User: The target is a DUF3168 domain-containing protein.

Target sequence: MRQECGSRSKEIDIFIEMSLLIGEHISSVLGLSAVVASKFGERIFPIVIPEGISQYPYIVYGGLSIQPDYTKDGAGQDNTQVQVTVVGKGASETIEMANEIRYKLEGVRAGYAKFTVNDCTVSSIDVEYLQEIDAYAVNIVFNFKTNDK

Starting binder: DLAAYFRYLLKILPEFRGALRDFRRYAARNGIRQSKRSFRRFVARRYSGEEAFQLYLIYRFFFPNQ

In silico complex, binder last:
Amino acid sequence: MRQECGSRSKEIDIFIEMSLLIGEHISSVLGLSAVVASKFGERIFPIVIPEGISQYPYIVYGGLSIQPDYTKDGAGQDNTQVQVTVVGKGASETIEMANEIRYKLEGVRAGYAKFTVNDCTVSSIDVEYLQEIDAYAVNIVFNFKTNDK
Amino acid sequence: DLAAYFRYLLKILPEFRGALRDFRRYAARNGIRQSKRSFRRFVARRYSGEEAFQLYLIYRFFFPNQ
Repeated sequence: MRQECGSRSKEIDIFIEMSLLIGEHISSVLGLSAVVASKFGERIFPIVIPEGISQYPYIVYGGLSIQPDYTKDGAGQDNTQVQVTVVGKGASETIEMANEIRYKLEGVRAGYAKFTVNDCTVSSIDVEYLQEIDAYAVNIVFNFKTNDK
Repeated sequence: DLAAYFRYLLKILPEFRGALRDFRRYAARNGIRQSKRSFRRFVARRYSGEEAFQLYLIYRFFFPNQ
């Protein structure tokens, strides 16, 4: 009997909630870009990639962490760390598309029903060839500055 | 809204837990440091390409500092 699924349930709920909240911002910003729409269509996925995906390129993203960042005046701004992964069949093309995604998200401010995004910076970028699916991945880790409303 | 993604995530999670458990045993037995890279190599050998990549992504999401 393996009954220690309780902690998984809570961590999964937090992970999913974080991913969905920031996903509202990512989808909104990228959805306004004609360049992104022409390259990716609707292939921008939260958390999991559809089984049997055959069309490239695509984007998958997931929340990594939320870290409070207190100022001298005690403002409750959070650092919300998110990985955005761009997957494509050509190395140069995938890197160029990842740069477009970075450029569209970096520095953007926006407000939503439950939170605001006040800033977005890049924490890291790495590129890898995935021989298992014969594709390139560019992993961009962003730090979003967010406040709850 | 994300019901389809929840169903798939709940389908893949038992597989991820099993893969993680087996990886940790393998790493301990062979003196391998647990990391994104070593987990990727582990699943690439044992799962289909799509599933290996999905498991690797989940590992990156849950263990970003490894």

All structures and binding effects here, however plausible, are computed and not measured.

The first round swaps binder F53, which rests against target I49, V87, L130 and I133. What does F53H do?

Expert: It is predicted to impair binding severely, and no reliable bound structure emerges. Histidine is probably too polar for this hydrophobic patch. The starting binder remains the working design.

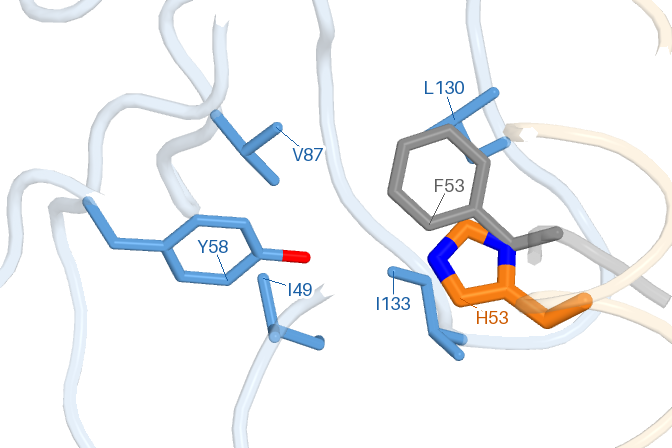
F53H beside target I49, V87, L130 and I133, with the old side chain gray, the new one orange and target residues blue. Only one of the repeated predictions is pictured each time, with dashes for its possible hydrogen bonds; the text counts only contacts that most of the models share.

User: How about K11N, R60T and F61Y? K11 pairs with target E51, while R60 forms salt bridges with target D126 and E128 and hydrogen-bonds to Q83. F61 lies among target F15, I47, Y61, G62, L64 and Q83.

Expert: The trio is predicted to be harmless, but is not kept. The salt bridges go, T60 still bonds to Q83, and the new tyrosine adds a hydrogen bond to the target's I47 backbone. Gains and losses may cancel.

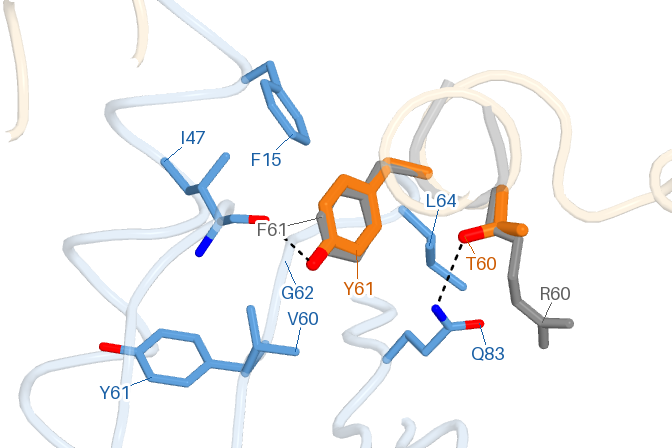
F61Y and R60T with target F15, I47, L64 and Q83.

User: And R60K alone, changing the arginine that reaches target Q83, D126, E128 and N139?

Expert: Predicted binding is about level, so arginine stays. Lysine keeps the E128 salt bridge and hydrogen-bonds to N139, which apparently suffices.

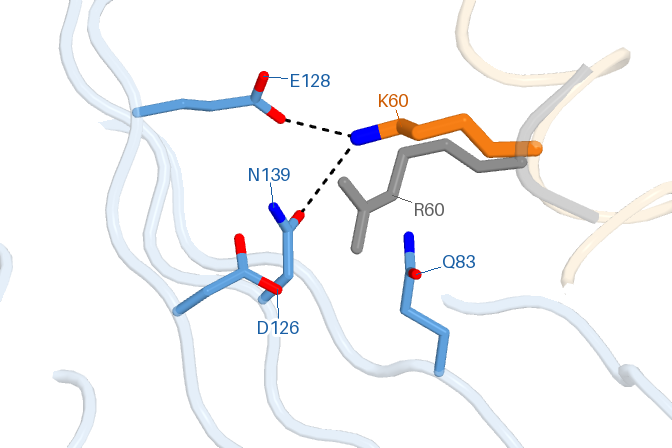
R60K with target Q83, D126, E128 and N139.

User: Next come R40K and Q54Y. R40 pairs with target E128 and E132 and bonds to the Y129 backbone. Q54 touches target V48 and bonds to the I49 backbone.

Expert: The calculation strongly disfavors the pair and finds no dependable placement, so both are dropped. Lysine offers fewer hydrogen bonds than arginine, and tyrosine may crowd the target's backbone. Either could be responsible.

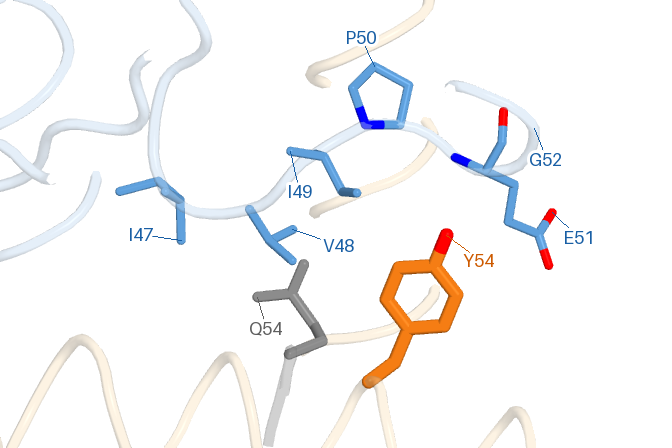
Q54Y with target V48, I49 and P50.

User: What about R17H with R60Y? R17 sits against target R8, a like charge, and R60 pairs with target D126 and E128.

Expert: They underperform badly in silico, with no convincing complex, and are discarded. Lost charge alone is a weak explanation, since T60 was tolerated in its combination. Tyrosine's bulk or the new histidine may matter.

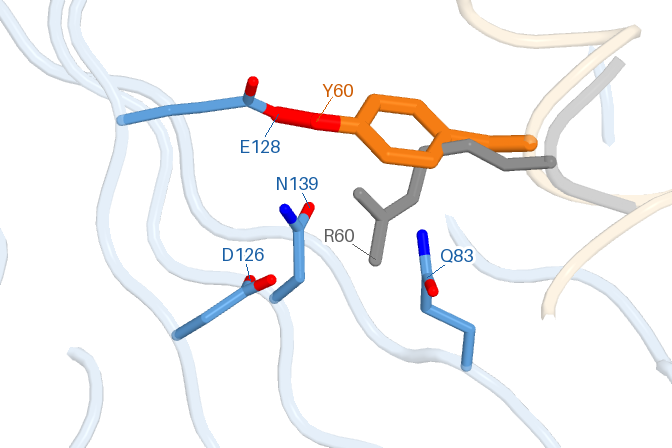
R60Y with target Q83, D126, E128 and N139.

User: Q54N shortens the side chain that touches target V48 and bonds to the I49 backbone. How does it fare?

Expert: It is predicted to improve binding and enters the working design. Asparagine keeps both contacts, and binder I58 now packs against V48. The shorter amide plausibly lets the helix sit more snugly.

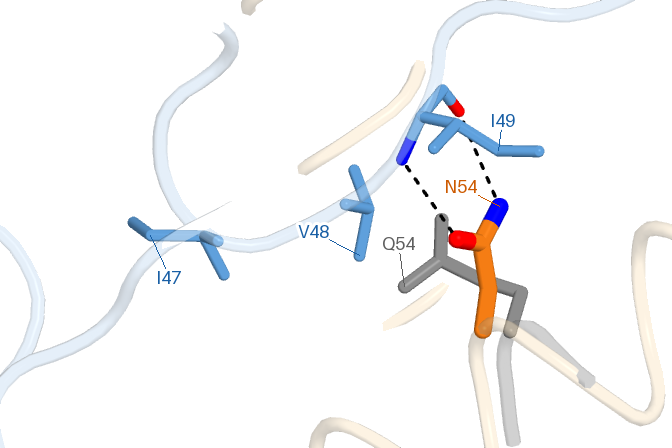
Q54N with target I47, V48 and I49.

User: Now I12D and F53Y. Binder I12 grazes target V48, and F53 meets target I49, Y58, V87, L130 and I133.

Expert: This combination is disfavored by the calculation and set aside. The binder shifts, D12 holds no lasting contact, and Y53 touches L130, E132 and I133, losing I49, Y58 and V87. The hydroxyl may suit the hydrophobic patch poorly, though the aspartate could contribute.

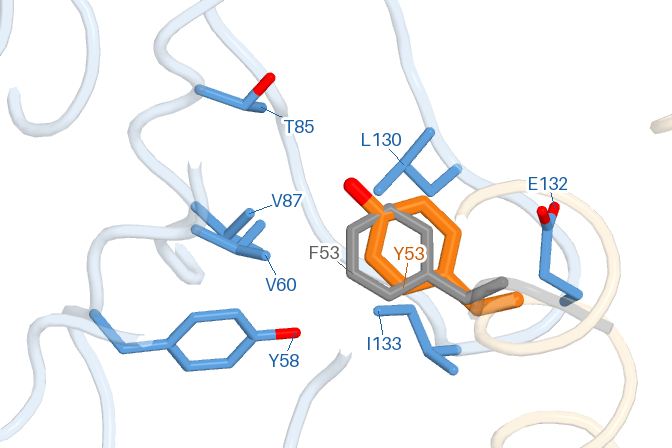
F53Y with target V87, L130, E132 and I133.

User: What follows from E50L and F62L? E50 hydrogen-bonds to the target's G52 backbone, and F62 leans on target F15.

Expert: Together they outperform the working design in silico, and both carry forward. L50 trades the hydrogen bond for packing on target I49, while L62 retains F15. Extra hydrophobic contact may explain the gain, but neither swap is isolated.

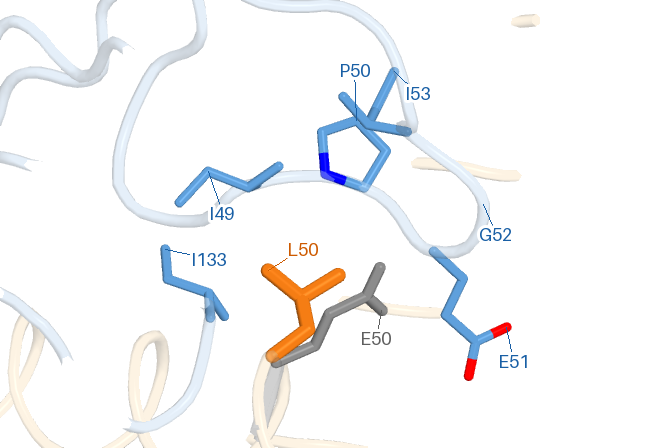
E50L with target I49, E51 and G52.

User: Take L9K with G49P. Binder L9 contacts target I47, while G49 just brushes target E132 and I133.

Expert: These are predicted to be very harmful and are left behind. K9 reaches target D13 and I16 instead of I47, P49 meets E132, and binder Y5 loses its hold on target P46, V48 and P50. The lysine may pull the first helix out of place, although proline could also disturb the fit.

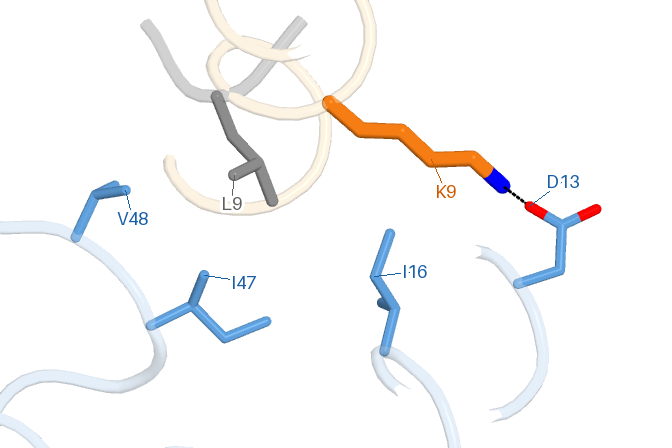
L9K with target D13, I16, I47 and V48.

User: Y5 bonds to the target's P46 backbone and lies against P46, V48 and P50. What of Y5H?

Expert: The calculation has no real preference, so tyrosine stays. Histidine reproduces those contacts, suggesting that either ring can pack and donate the hydrogen bond.

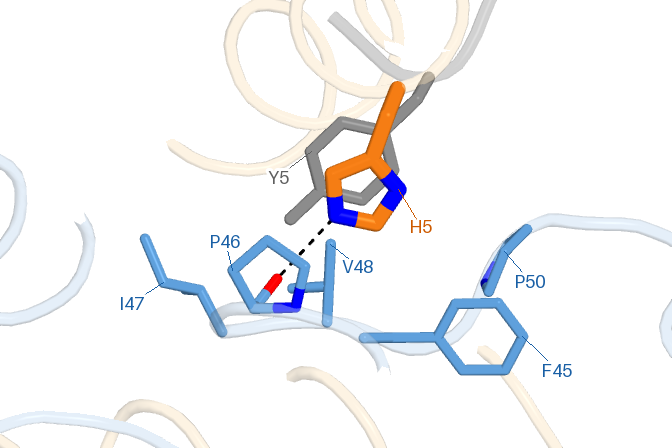
Y5H with target P46, V48 and P50.

User: And E15L with I58L? Binder E15 has no stable target contact, and I58 rests on target V48.

Expert: The calculation favors the pair, and both join the working design. L58 reaches target F15 as well as V48, while L15 remains out of contact. Leucine's branching may fit better at 58, but both swaps could also stabilize their helices.

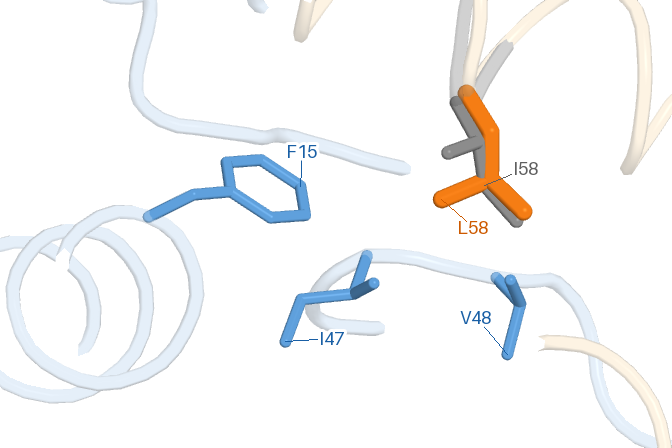
I58L with target F15, I47 and V48.

User: Consider R40Y and N54A. R40 engages target E128, Y129, L130 and E132, and N54 touches target V48 and bonds to the I49 backbone.

Expert: Predicted binding is greatly impaired, with no trustworthy arrangement, so neither is kept. Tyrosine cannot form salt bridges, and alanine has no side-chain hydrogen bond to offer. The two losses cannot be separated.

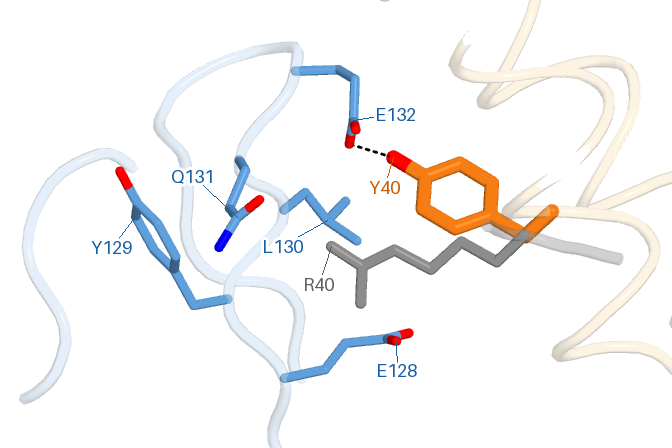
R40Y with target E128, Y129, L130 and E132.

User: Y5 still contacts target P46, V48 and P50. Does Y5H behave differently in the updated working design?

Expert: It is again predicted to be harmless, and is not adopted. H5 adds contact with target F45 and a bond to the V48 backbone, while binder K11 loses target E51. These changes may offset each other.

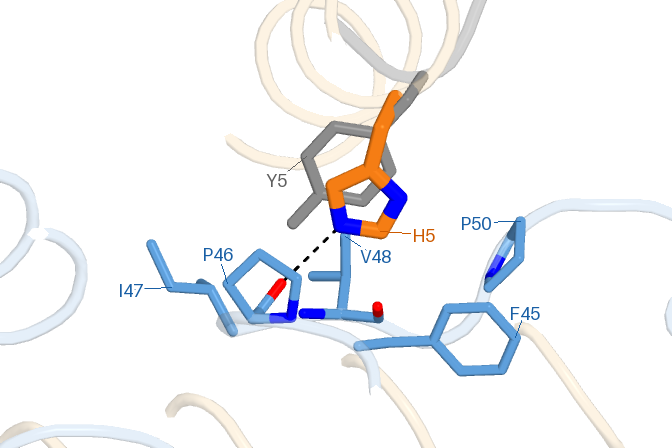
Y5H with target F45, P46, V48 and P50.

User: What about R17L, N54T and R60N? R17 skims target S9 and I12, N54 bonds to the target's I49 backbone, and R60 engages target Q83, D126, E128 and N139.

Expert: The set underperforms by a wide margin in silico and is dropped. L17 hardly reaches I12, T54 keeps only packing on target V48, and N60 merely grazes target L64 and Q83. Losing polar anchors at both 54 and 60 is a likely cause.

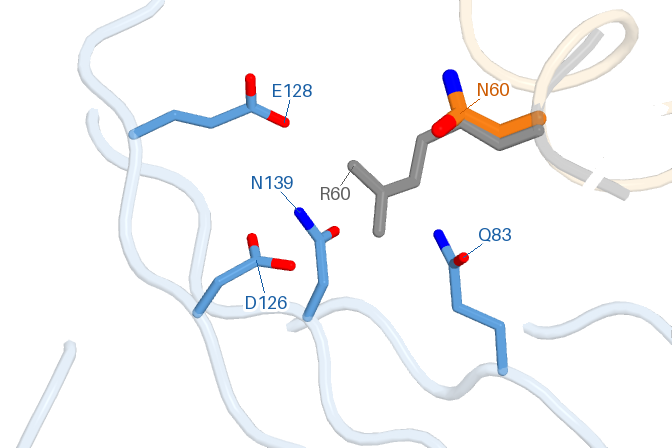
R60N with target Q83, D126, E128 and N139.

User: Then R17I with F53L? R17 lightly touches target S9 and I12, and F53 covers target I49, V87, L130 and I133.

Expert: Binding is predicted to be essentially unchanged, and the working design stands. I17 settles on I12, and L53 keeps I49, L130 and I133 but loses V87. An aromatic ring seems unnecessary if the side chain stays hydrophobic.

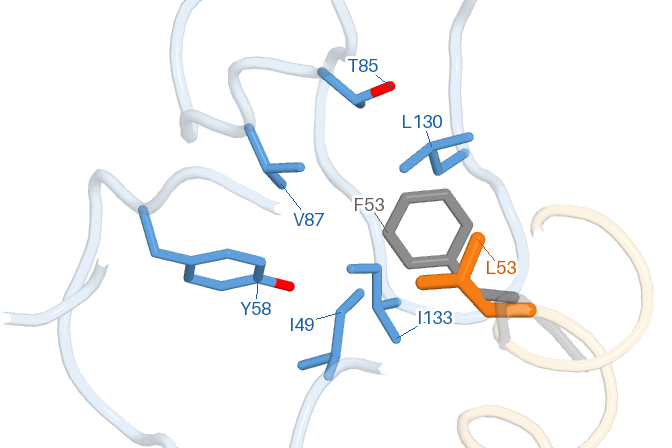
F53L with target I49, V87, L130 and I133.

User: Suppose F53L comes with F6E and Q34P instead. F53 sits in that same patch, while F6 and Q34 have no persistent target contacts here.

Expert: The three are predicted to be helpful and pass into the working design. L53 touches target I49, L130, E132 and I133, while E6 and P34 stay out of contact. The contacts do not explain the gain well. Glutamate may suit an exposed position, and proline may stiffen its loop.

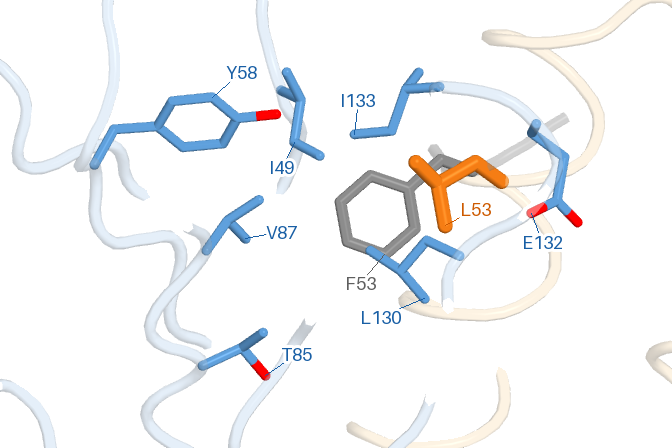
F53L with target I49, L130, E132 and I133.

User: How do N54L and P64K fare? N54 packs against target V48 and I49 and bonds to the I49 backbone, while P64 touches target Q81.

Expert: They are heavily disfavored by the calculation, which yields no credible complex, and are not retained. Leucine resembles asparagine in size but cannot make its hydrogen bond. That fits the other results at 54, though P64K may share the blame.

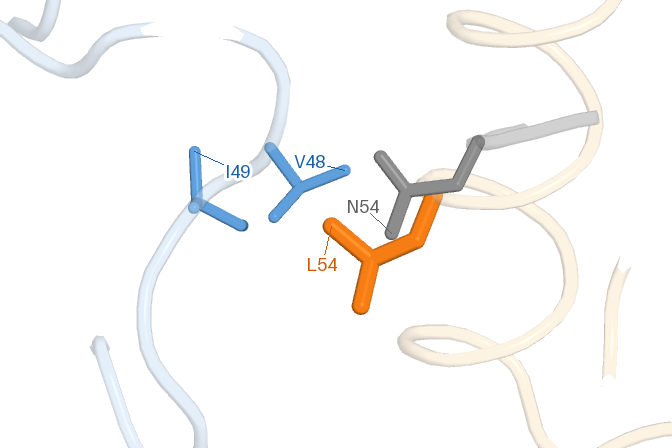
N54L with target V48 and I49.

User: And G49P with F61M? G49 scarcely touches target E132, and F61 nestles among target F15, I47, V60, Y61, G62 and Q83.

Expert: The pair is predicted to impair binding, so the working design is unchanged. P49 meets E132, and M61 gains target L64 but loses I47 and V60. The binder's tail also releases target Q81. Methionine may fill the site less well than a ring, but proline appears in both losing combinations at 49.

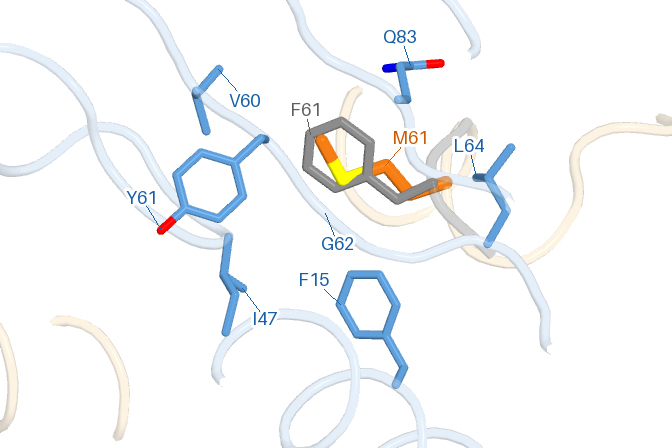
F61M with target F15, I47, V60 and L64.

User: Which design comes out best overall?

Expert: The one carrying F6E, E15L, Q34P, E50L, F53L, Q54N, I58L and F62L. It far outperforms the start in silico, with a confidently predicted interface.

Final binder: DLAAYERYLLKILPLFRGALRDFRRYAARNGIRPSKRSFRRFVARRYSGLEALNLYLLYRFLFPNQ

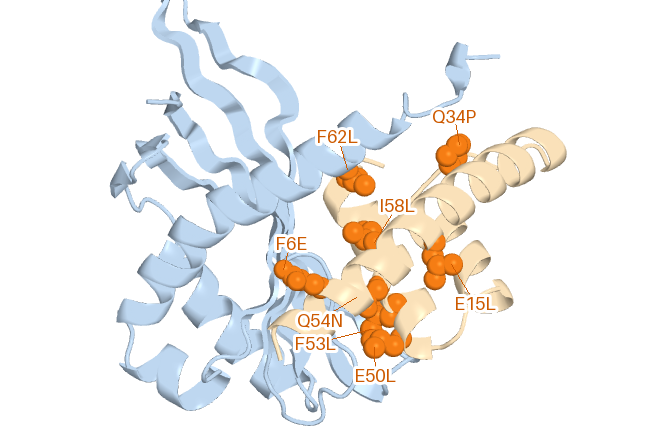
The final complex, target pale blue and binder pale orange, with side chains that differ from the start as orange spheres.

User: What does this target want from a binder?

Expert: The predictions favor a hydrophobic face on the third helix, held by polar anchors. Binder 53 suits leucine or phenylalanine against target I49, L130 and I133. Leucines at 50 and 57 cover I49, and those at 58 and 62 meet target F15. Position 61 appears to prefer an aromatic ring between target F15, I47 and G62.

Among the anchors, binder 54 does best with asparagine, bonding to the target's I49 backbone. Arginine at 40, and arginine or lysine at 60, complement the acidic patch around target E128, although threonine at 60 is tolerated in one combination. On the first helix, tyrosine or histidine at 5 and leucine at 9 hold the target's stretch from P46 to P50.

The calculations argue against histidine at 53. Less certainly, because these swaps come in combinations, they also discourage tyrosine at 53, non-amide side chains at 54, replacing R40, tyrosine or asparagine at 60, methionine at 61, lysine at 9 and proline at 49.